Student: The target is a nitrogen regulatory protein from Eubacteriales, with this sequence: MDILVKKEKIFDNIVAVSGTKKEAIRTISRLCAKQTMLDATQLEEAFWKREEWDSTGCGEGIAIPHAIIKEIDEVQLFIVRFRYPIEWESFDDKKVDIAFAIIAPEEKRQEKYLVFLSRLARKLVDEKFIANFRNCRSTEAVYQYVKNELE

The starting design is a 63-residue minibinder: NDYYEYEEEVEYDKDGNNSLLQVTVYKVDIETGERTKVAVIVYKHSKSGGEAFLFIKIYRVRQ

In silico complex, binder last:
Amino acid sequence: MDILVKKEKIFDNIVAVSGTKKEAIRTISRLCAKQTMLDATQLEEAFWKREEWDSTGCGEGIAIPHAIIKEIDEVQLFIVRFRYPIEWESFDDKKVDIAFAIIAPEEKRQEKYLVFLSRLARKLVDEKFIANFRNCRSTEAVYQYVKNELE
Amino acid sequence: NDYYEYEEEVEYDKDGNNSLLQVTVYKVDIETGERTKVAVIVYKHSKSGGEAFLFIKIYRVRQ
């Protein structure tokens, strides 16, 4: 499996102004833009296109915003830990402080990502994974732990 | 301990050309065999044989 977990795509102690989902998605989009040379407004619009169907808040303080982006060739994972919890609709009504943001190419063959995305989904509902993730005290610790669990 | 199962379904449009691949992830209670849906990942299934990610939805497993 190709390595999809990158240390430079892990962001800690992030503040979304006002603590709203709107500002959180804007903030996530700006962080993704820094790493991809993509336009932050384009990313924000793409994340909203998915979010408007049905909230990506999936409980236990976690959201999985994701977007289809024509201009990329590979699925990319970004991890954002917010300093303060975000008003983001979730199954359990808990506010979100962790986002696993995914961007994926349109119309590209992606068999290698089938396993990765399925494994990610399984880990995000695994209480042990979440507890250990929350015990990571630095972006280096997050990187090492998530890389080990997903690859 | 509980374990996870993956189930794939393919749906075609009325012309049989464009379709969706849905991967459903279940948590299985090892003692009872009960399955609880925990995630769905959906891909666009191309006639050229590729799958392109469309979306993911995660359901929280109730304890």
């Amino acid at each position: 499996m190709d390595i999809l977990v990158k240390k430079e795509k892990i962001f800690d102690n992030i503040v979304a102004v006002s603590g709203t989902k709107k500002e959180a998605i804007r903030t996530i989009s700006r962080l993704c833009a820094k790493q991809t040379m993509l336009d932050a407004t384009q990313l924000e619009e793409a994340f909203w296109k998915r979010e408007e169907w049905d909230s990506t808040g999936c409980g236990e303080g976690i959201a999985i915003p994701h977007a289809i982006i024509k201009e990329i060739d590979e699925v990319q994972l970004f991890i954002v830990r917010f300093r303060y919890p975000i008003e983001w609709e979730s199954f359990d009504d808990k506010k979100v402080d962790i986002a696993f943001a995914i961007i994926a190419p349109e119309e590209k063959r992606q068999e290698k990502y089938l396993v990765f995305l399925s494994r990610l989904a399984r880990k995000l509902v695994d209480e042990k994974f979440i507890a250990n993730f929350r015990n990571c005290r630095s972006t280096e610790a997050v990187y090492q732990y998530v890389k080990n669990e997903l690859e | 301990n509980d374990y996870y199962e993956y189930e794939e379904e393919v749906e075609y449009d009325k012309d049989g050309n464009n379709s969706l691949l849905q991967v459903t992830v279940y948590k299985v209670d090892i003692e009872t065999g009960e399955r609880t849906k925990v995630a769905v990942i959906v891909y666009k299934h191309s006639k050229s044989g590729g799958e392109a990610f469309l979306f993911i939805k995660i359901y929280r497993v109730r304890q």

How does it sit on the target?

Tutor: None of these binders has been made or assayed, so all structures and outcomes are predictions. The binder's fourth strand hydrogen-bonds to target R50 and H66 and lays side chains against target W53, C58, I64 and L124. Strands 1 and 3 meet the target's helical surface from L114 to V125. Each mutant is compared with the baseline, the best design so far.

Student: What do I41S and I58M do together?

Tutor: The predicted effect is neutral, so the baseline stays. In strand 3, serine gives up isoleucine's packing on target S118 and only grazes A121. In strand 4, methionine keeps target C58 and L124 but trades I64 for V125.

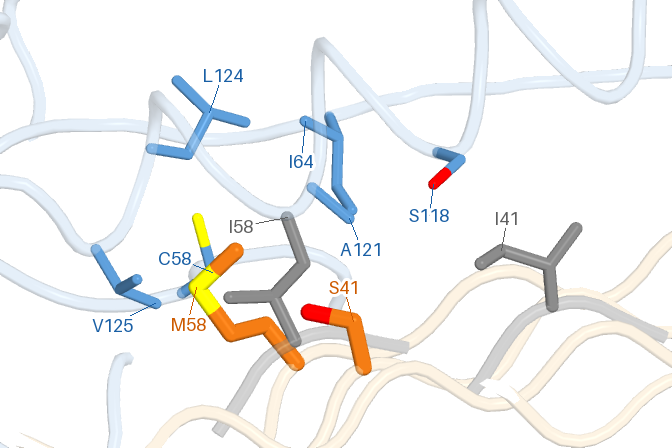
I41S and I58M, with old side chains gray and new ones orange, near target C58, A121 and L124 in blue. Each close-up shows one of several predicted models, with close polar atoms joined by dashes; a bond that most other predictions lack is treated as absent in the text.

Student: And I56L, in strand 4?

Tutor: The modelled interface improves, making this the baseline. Leucine keeps the backbone hydrogen bonds to target R50 and H66 and the packing on I64 and H66, while losing A121. The pose shifts: binder H45 now hydrogen-bonds to target Q110, and binder E51 pairs with target K49. Moving the side chain's branch away from the backbone may let the strand settle differently.

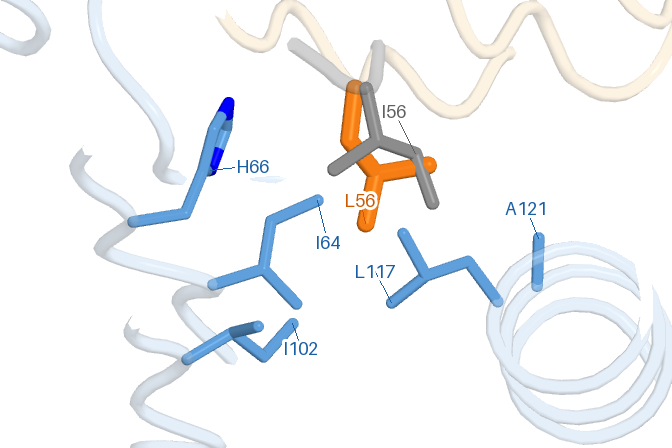
I56L among target I64, H66, I102, L117 and A121.

Student: What about E51W with F55E?

Tutor: That mutant underperforms in silico and is dropped. The pose moves, and tryptophan exchanges the salt bridge to target K49 for backbone hydrogen bonds with Q110 and E111. Glutamate stays against target R50 but loses W53. Losing either the charge pair or the aromatic packing could be responsible.

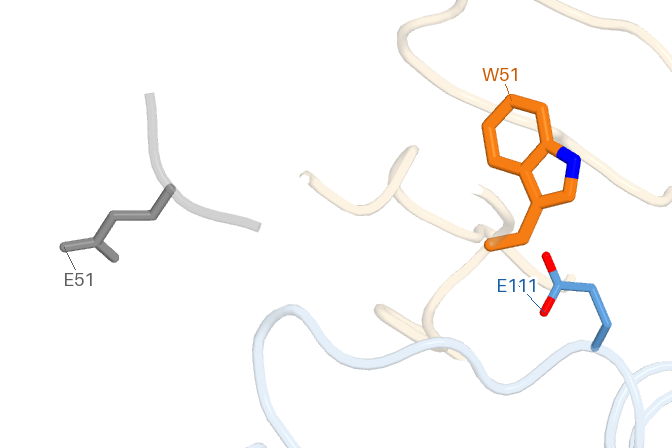
E51W beside target E111, with the old binder overlaid on the new pose.

Student: How do V25L and S46R fare?

Tutor: The predicted effect is strongly negative, so neither stays. In strand 2, valine only brushes target S118, whereas leucine rests on R122. In strand 3, arginine loses serine's contact with target E106 and finds no steady partner. These modest changes don't explain so large a drop.

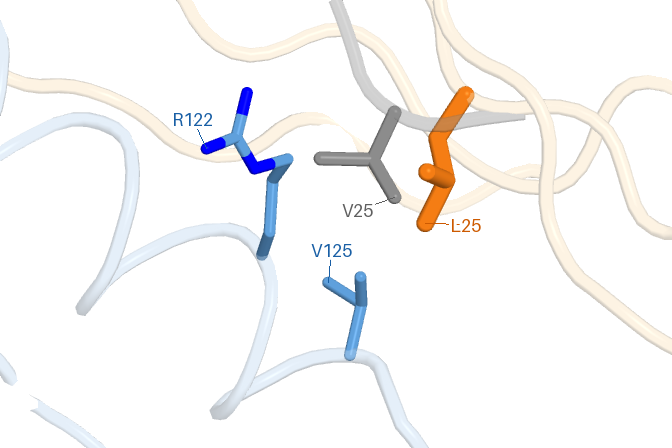
V25L near target R122 and V125, with the old binder overlaid on the new pose.

Student: What does K47Q do?

Tutor: It performs on a par with the baseline in silico and isn't adopted. Lysine in strand 3 lies against target E107, while glutamine only skims E106 and K108. Binder N18 also gains contact with target L114. The positive charge seems dispensable.

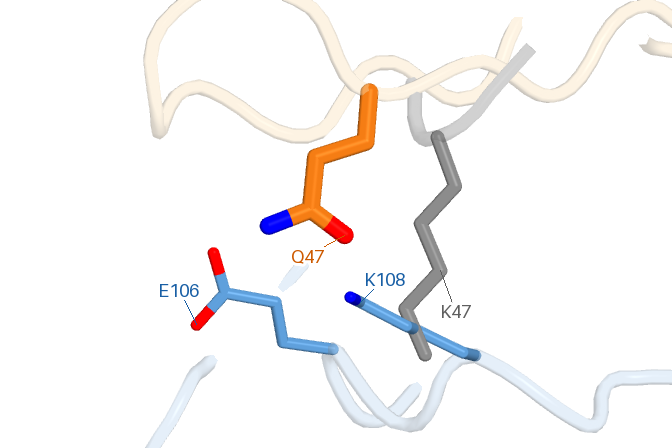
K47Q near target E106 and K108, with the old binder superposed.

Student: And L21V with S46N?

Tutor: The modelled interface deteriorates sharply, and the baseline stands. Leucine in strand 2 touches target Q110, E111 and L114, all lost with the shorter valine. Asparagine swaps contact with target E106 for a hydrogen bond to E107, and the shifted binder loses its bonds to target Q110 and K49. Both mutants replacing binder S46 fare badly, but neither isolates it.

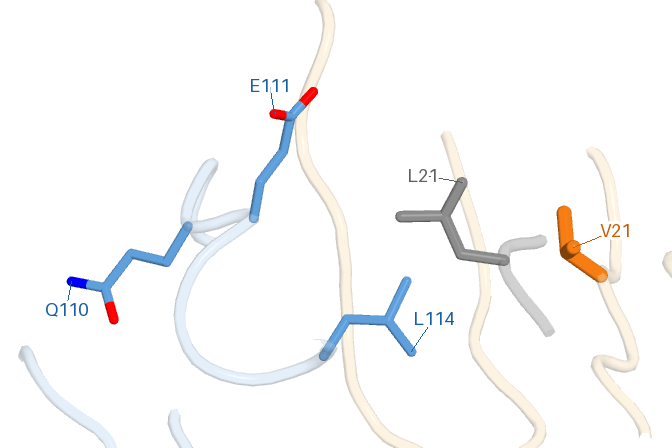
L21V beside target Q110, E111 and L114.

Student: What happens with F55Q and R60A, both in strand 4?

Tutor: The mutant underperforms badly in silico and is set aside. Glutamine still touches target R50 and W53. Alanine retains only target F91, losing arginine's hydrogen bonds to the C58 and L124 backbones and its packing along the C58 to E60 loop. That loss plausibly matters, though this pair alone cannot apportion the damage.

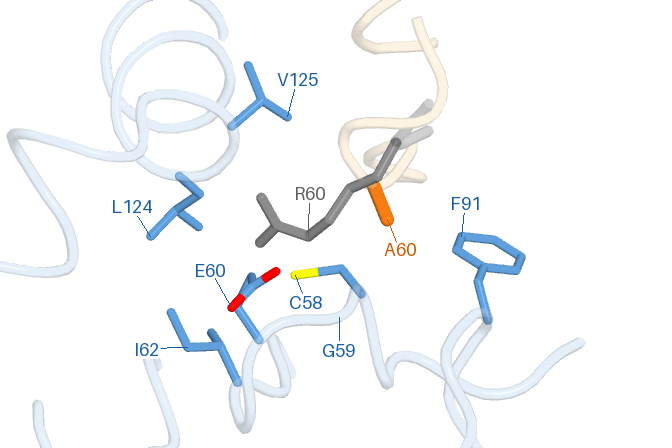
R60A with target C58, G59, E60, F91 and L124.

Student: How about Y6L and Q22S?

Tutor: Their predicted effect is very negative, so both are discarded. In strand 1, leucine loses tyrosine's contact with target S118; in strand 2, serine loses glutamine's faint touch on target L114. The pose shifts, breaking the bonds to target Q110 and K49. The larger side chains may help hold the sheet in position.

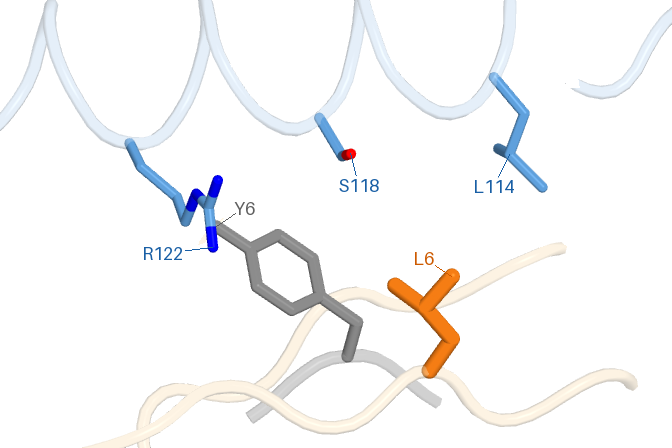
Y6L near target L114, S118 and R122.

Student: What comes of Y4D with L56F?

Tutor: The modelled interface holds about level, and the baseline remains. Aspartate loses tyrosine's packing on target R122 and V125. Phenylalanine keeps leucine's contacts and also reaches target I102, L117 and A121, while binder Y43 gains hydrogen bonds to target S118. Gains and losses may cancel.

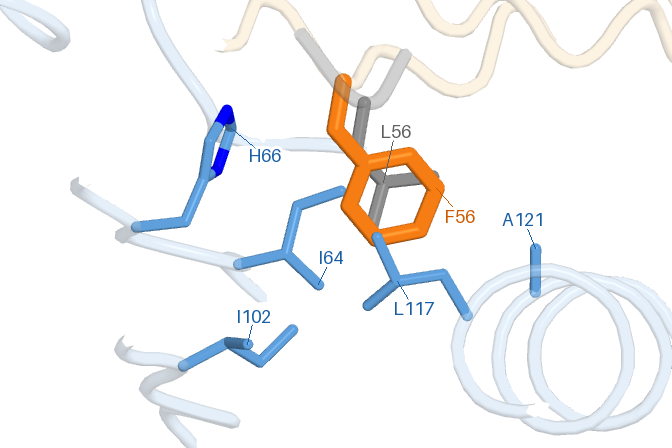
L56F among target I64, H66, I102, L117 and A121.

Student: And K47N?

Tutor: The predicted effect is negligible, so lysine stays. Its packing on target E107 gives way to glancing contact with E106 and E107. As with glutamine, this suggests the position contributes little.

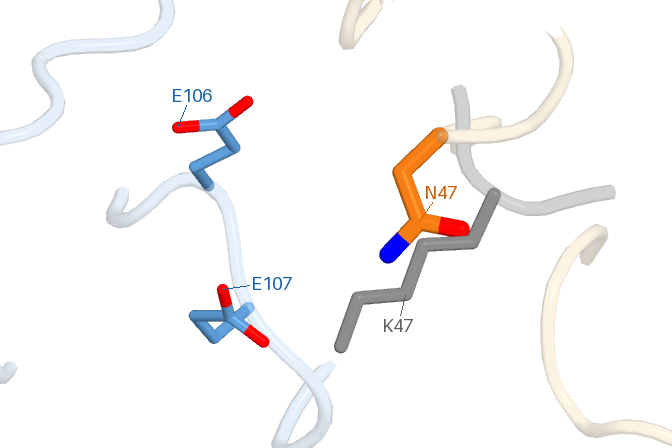
K47N near target E106 and E107, with the old binder superposed.

Student: What do A52N and I58W do?

Tutor: The modelled interface deteriorates severely, and the pair is rejected. In the baseline, alanine touches target E106 and isoleucine nestles among C58, I64, A121 and L124. The mutant cannot be placed reliably, so its contacts are unknown. Tryptophan may be too bulky where flexible methionine seems tolerated, but asparagine could also be at fault.

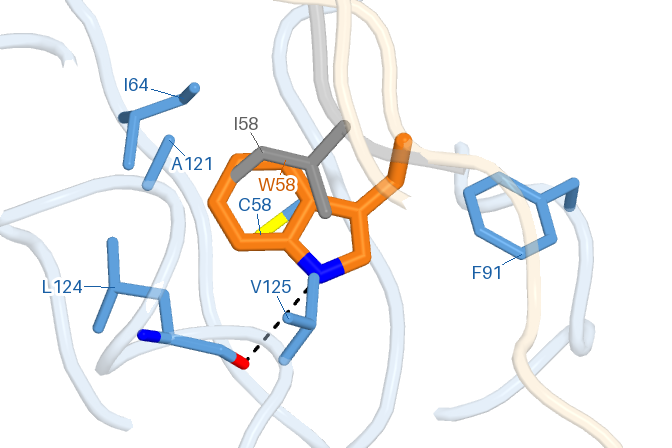
I58W with target C58, I64, A121 and L124.

Student: What about R60A alone?

Tutor: It underperforms in silico, so arginine is retained. Again the hydrogen bonds to the target's C58 and L124 backbones vanish, leaving only contact with F91. This isolates a cost for removing arginine, and the steeper drop alongside F55Q suggests that binder F55 matters too.

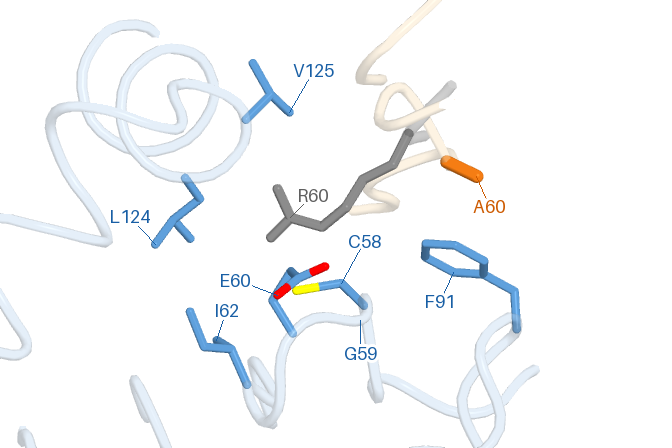
R60A beside target C58, G59, E60, F91 and L124.

Student: And R60Y?

Tutor: Here too the predicted effect is negative, and arginine stays. Tyrosine lies against target C58, F91 and V125 but makes neither backbone hydrogen bond, and binder I58 loses target I64. Bulk apparently cannot replace a guanidinium group, which can donate to several carbonyls at once.

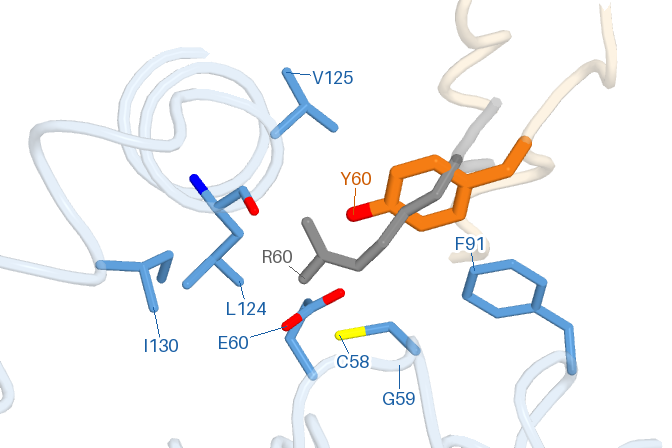
R60Y among target C58, F91, L124 and V125.

Student: How do D2Y and V23I fare?

Tutor: This mutant outperforms the baseline in silico and replaces it. In strand 1, aspartate has no stable partner, whereas tyrosine rests against target K128, perhaps using lysine's long hydrocarbon stem. In strand 2, isoleucine loses valine's contact with target L114 and only grazes S118 and R122. The tyrosine contact is a tempting explanation, but neither substitution is isolated.

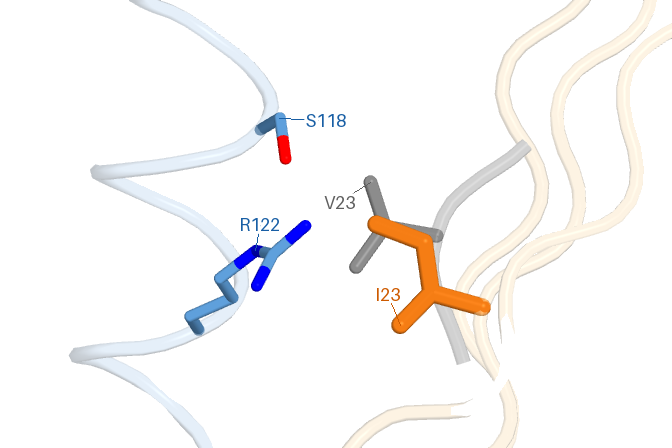
V23I near target S118 and R122, with the old binder superposed.

Student: What about A39Y with Y43M, in strand 3?

Tutor: In silico it is roughly a tie, so neither is carried forward. Binder position 39 touches target V125 either way. Methionine keeps target L117 and adds S118, but loses L114 and the hydrogen bond to Q110. Elsewhere, binder Y4 gains a bond to the target's V125 backbone while binder Y2 leaves target K128, so the changes may offset each other.

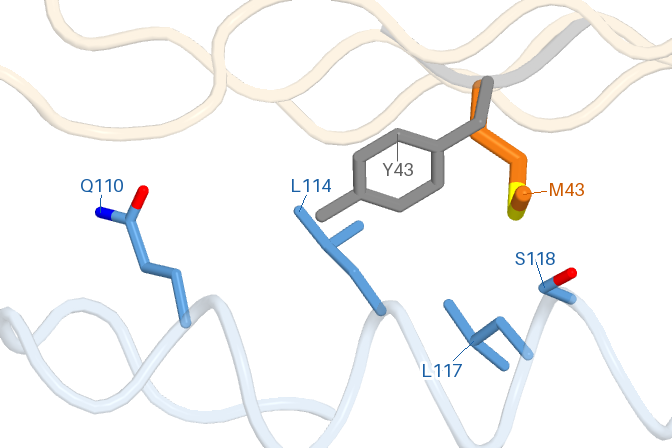
Y43M beside target Q110, L114, L117 and S118.

Student: What does N18T do?

Tutor: The predicted effect is positive, and the substitution joins the baseline. Asparagine in this binder loop makes no lasting contact. Threonine forms a backbone hydrogen bond with target Q110 and sits against L114, although binder H45 loses its packing on target Q110. Threonine's methyl group probably suits the leucine surface better than an amide does.

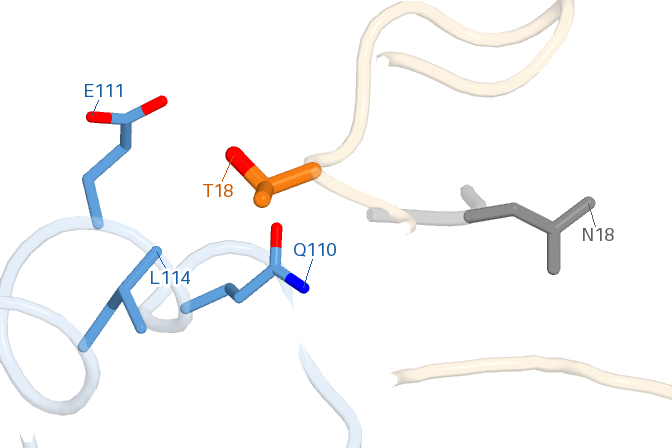
N18T near target Q110, E111 and L114, with the old binder superposed.

Student: And E8D with H45Y?

Tutor: The modelled interface neither improves nor deteriorates appreciably, so the baseline is unchanged. In strand 1, aspartate preserves the salt bridge to target R122. In strand 3, tyrosine replaces histidine's light contacts with packing on target I68 and E107 and a hydrogen bond to the E107 backbone. Binder L54 loses target L117, which may cancel that gain.

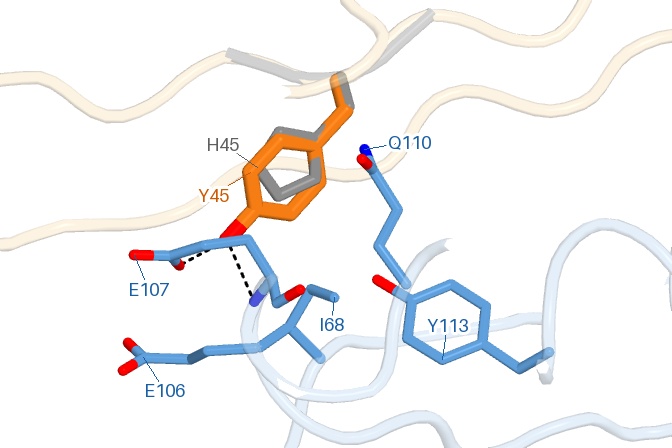
H45Y among target I68, E107, Q110 and Y113.

Student: Which design is best overall?

Tutor: The one carrying D2Y, N18T, V23I and I56L, which far outperforms the start in silico and has a confidently predicted interface: NYYYEYEEEVEYDKDGNTSLLQITVYKVDIETGERTKVAVIVYKHSKSGGEAFLFLKIYRVRQ

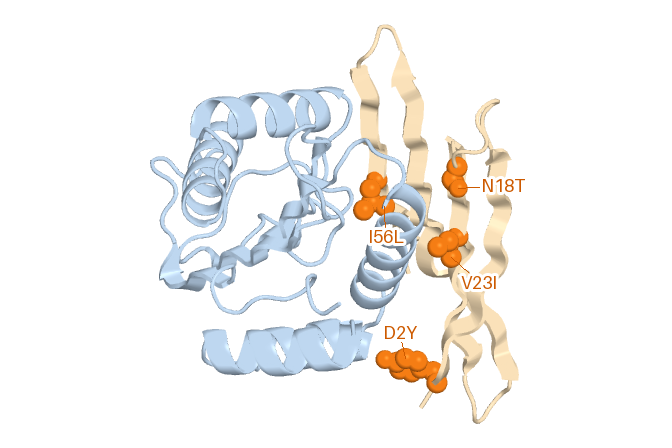
The final complex, with the target pale blue, the binder pale orange and side chains that differ from the start as orange spheres.

Student: So what does this target want from a binder?

Tutor: The predictions favor a fourth strand that combines backbone hydrogen bonds with hydrophobic packing. Leucine is preferred to isoleucine at binder position 56, against target I64 and H66, and phenylalanine may also fit. Binder I58 fills the patch by target C58 and L124, aromatic F53 and F55 cover target R50 and W53, and binder R60 bridges the target's C58 and L124 backbones.

Along the target's helical surface, they favor threonine at binder position 18 and leucine at 21 against target L114, with tyrosines at binder positions 2, 4, 6 and 43, though the support for that leucine and those tyrosines comes from paired substitutions. Binder E8, K27, E51 and K57 complement target R122, E127, K49 and D54, respectively, while binder position 47 tolerates neutral amides.

The predictions argue against replacing binder R60. Less certainly, because the substitutions come in pairs, they disfavor a polar residue at binder position 55, a very bulky one at 58, smaller side chains at 6 or 21, and replacing S46.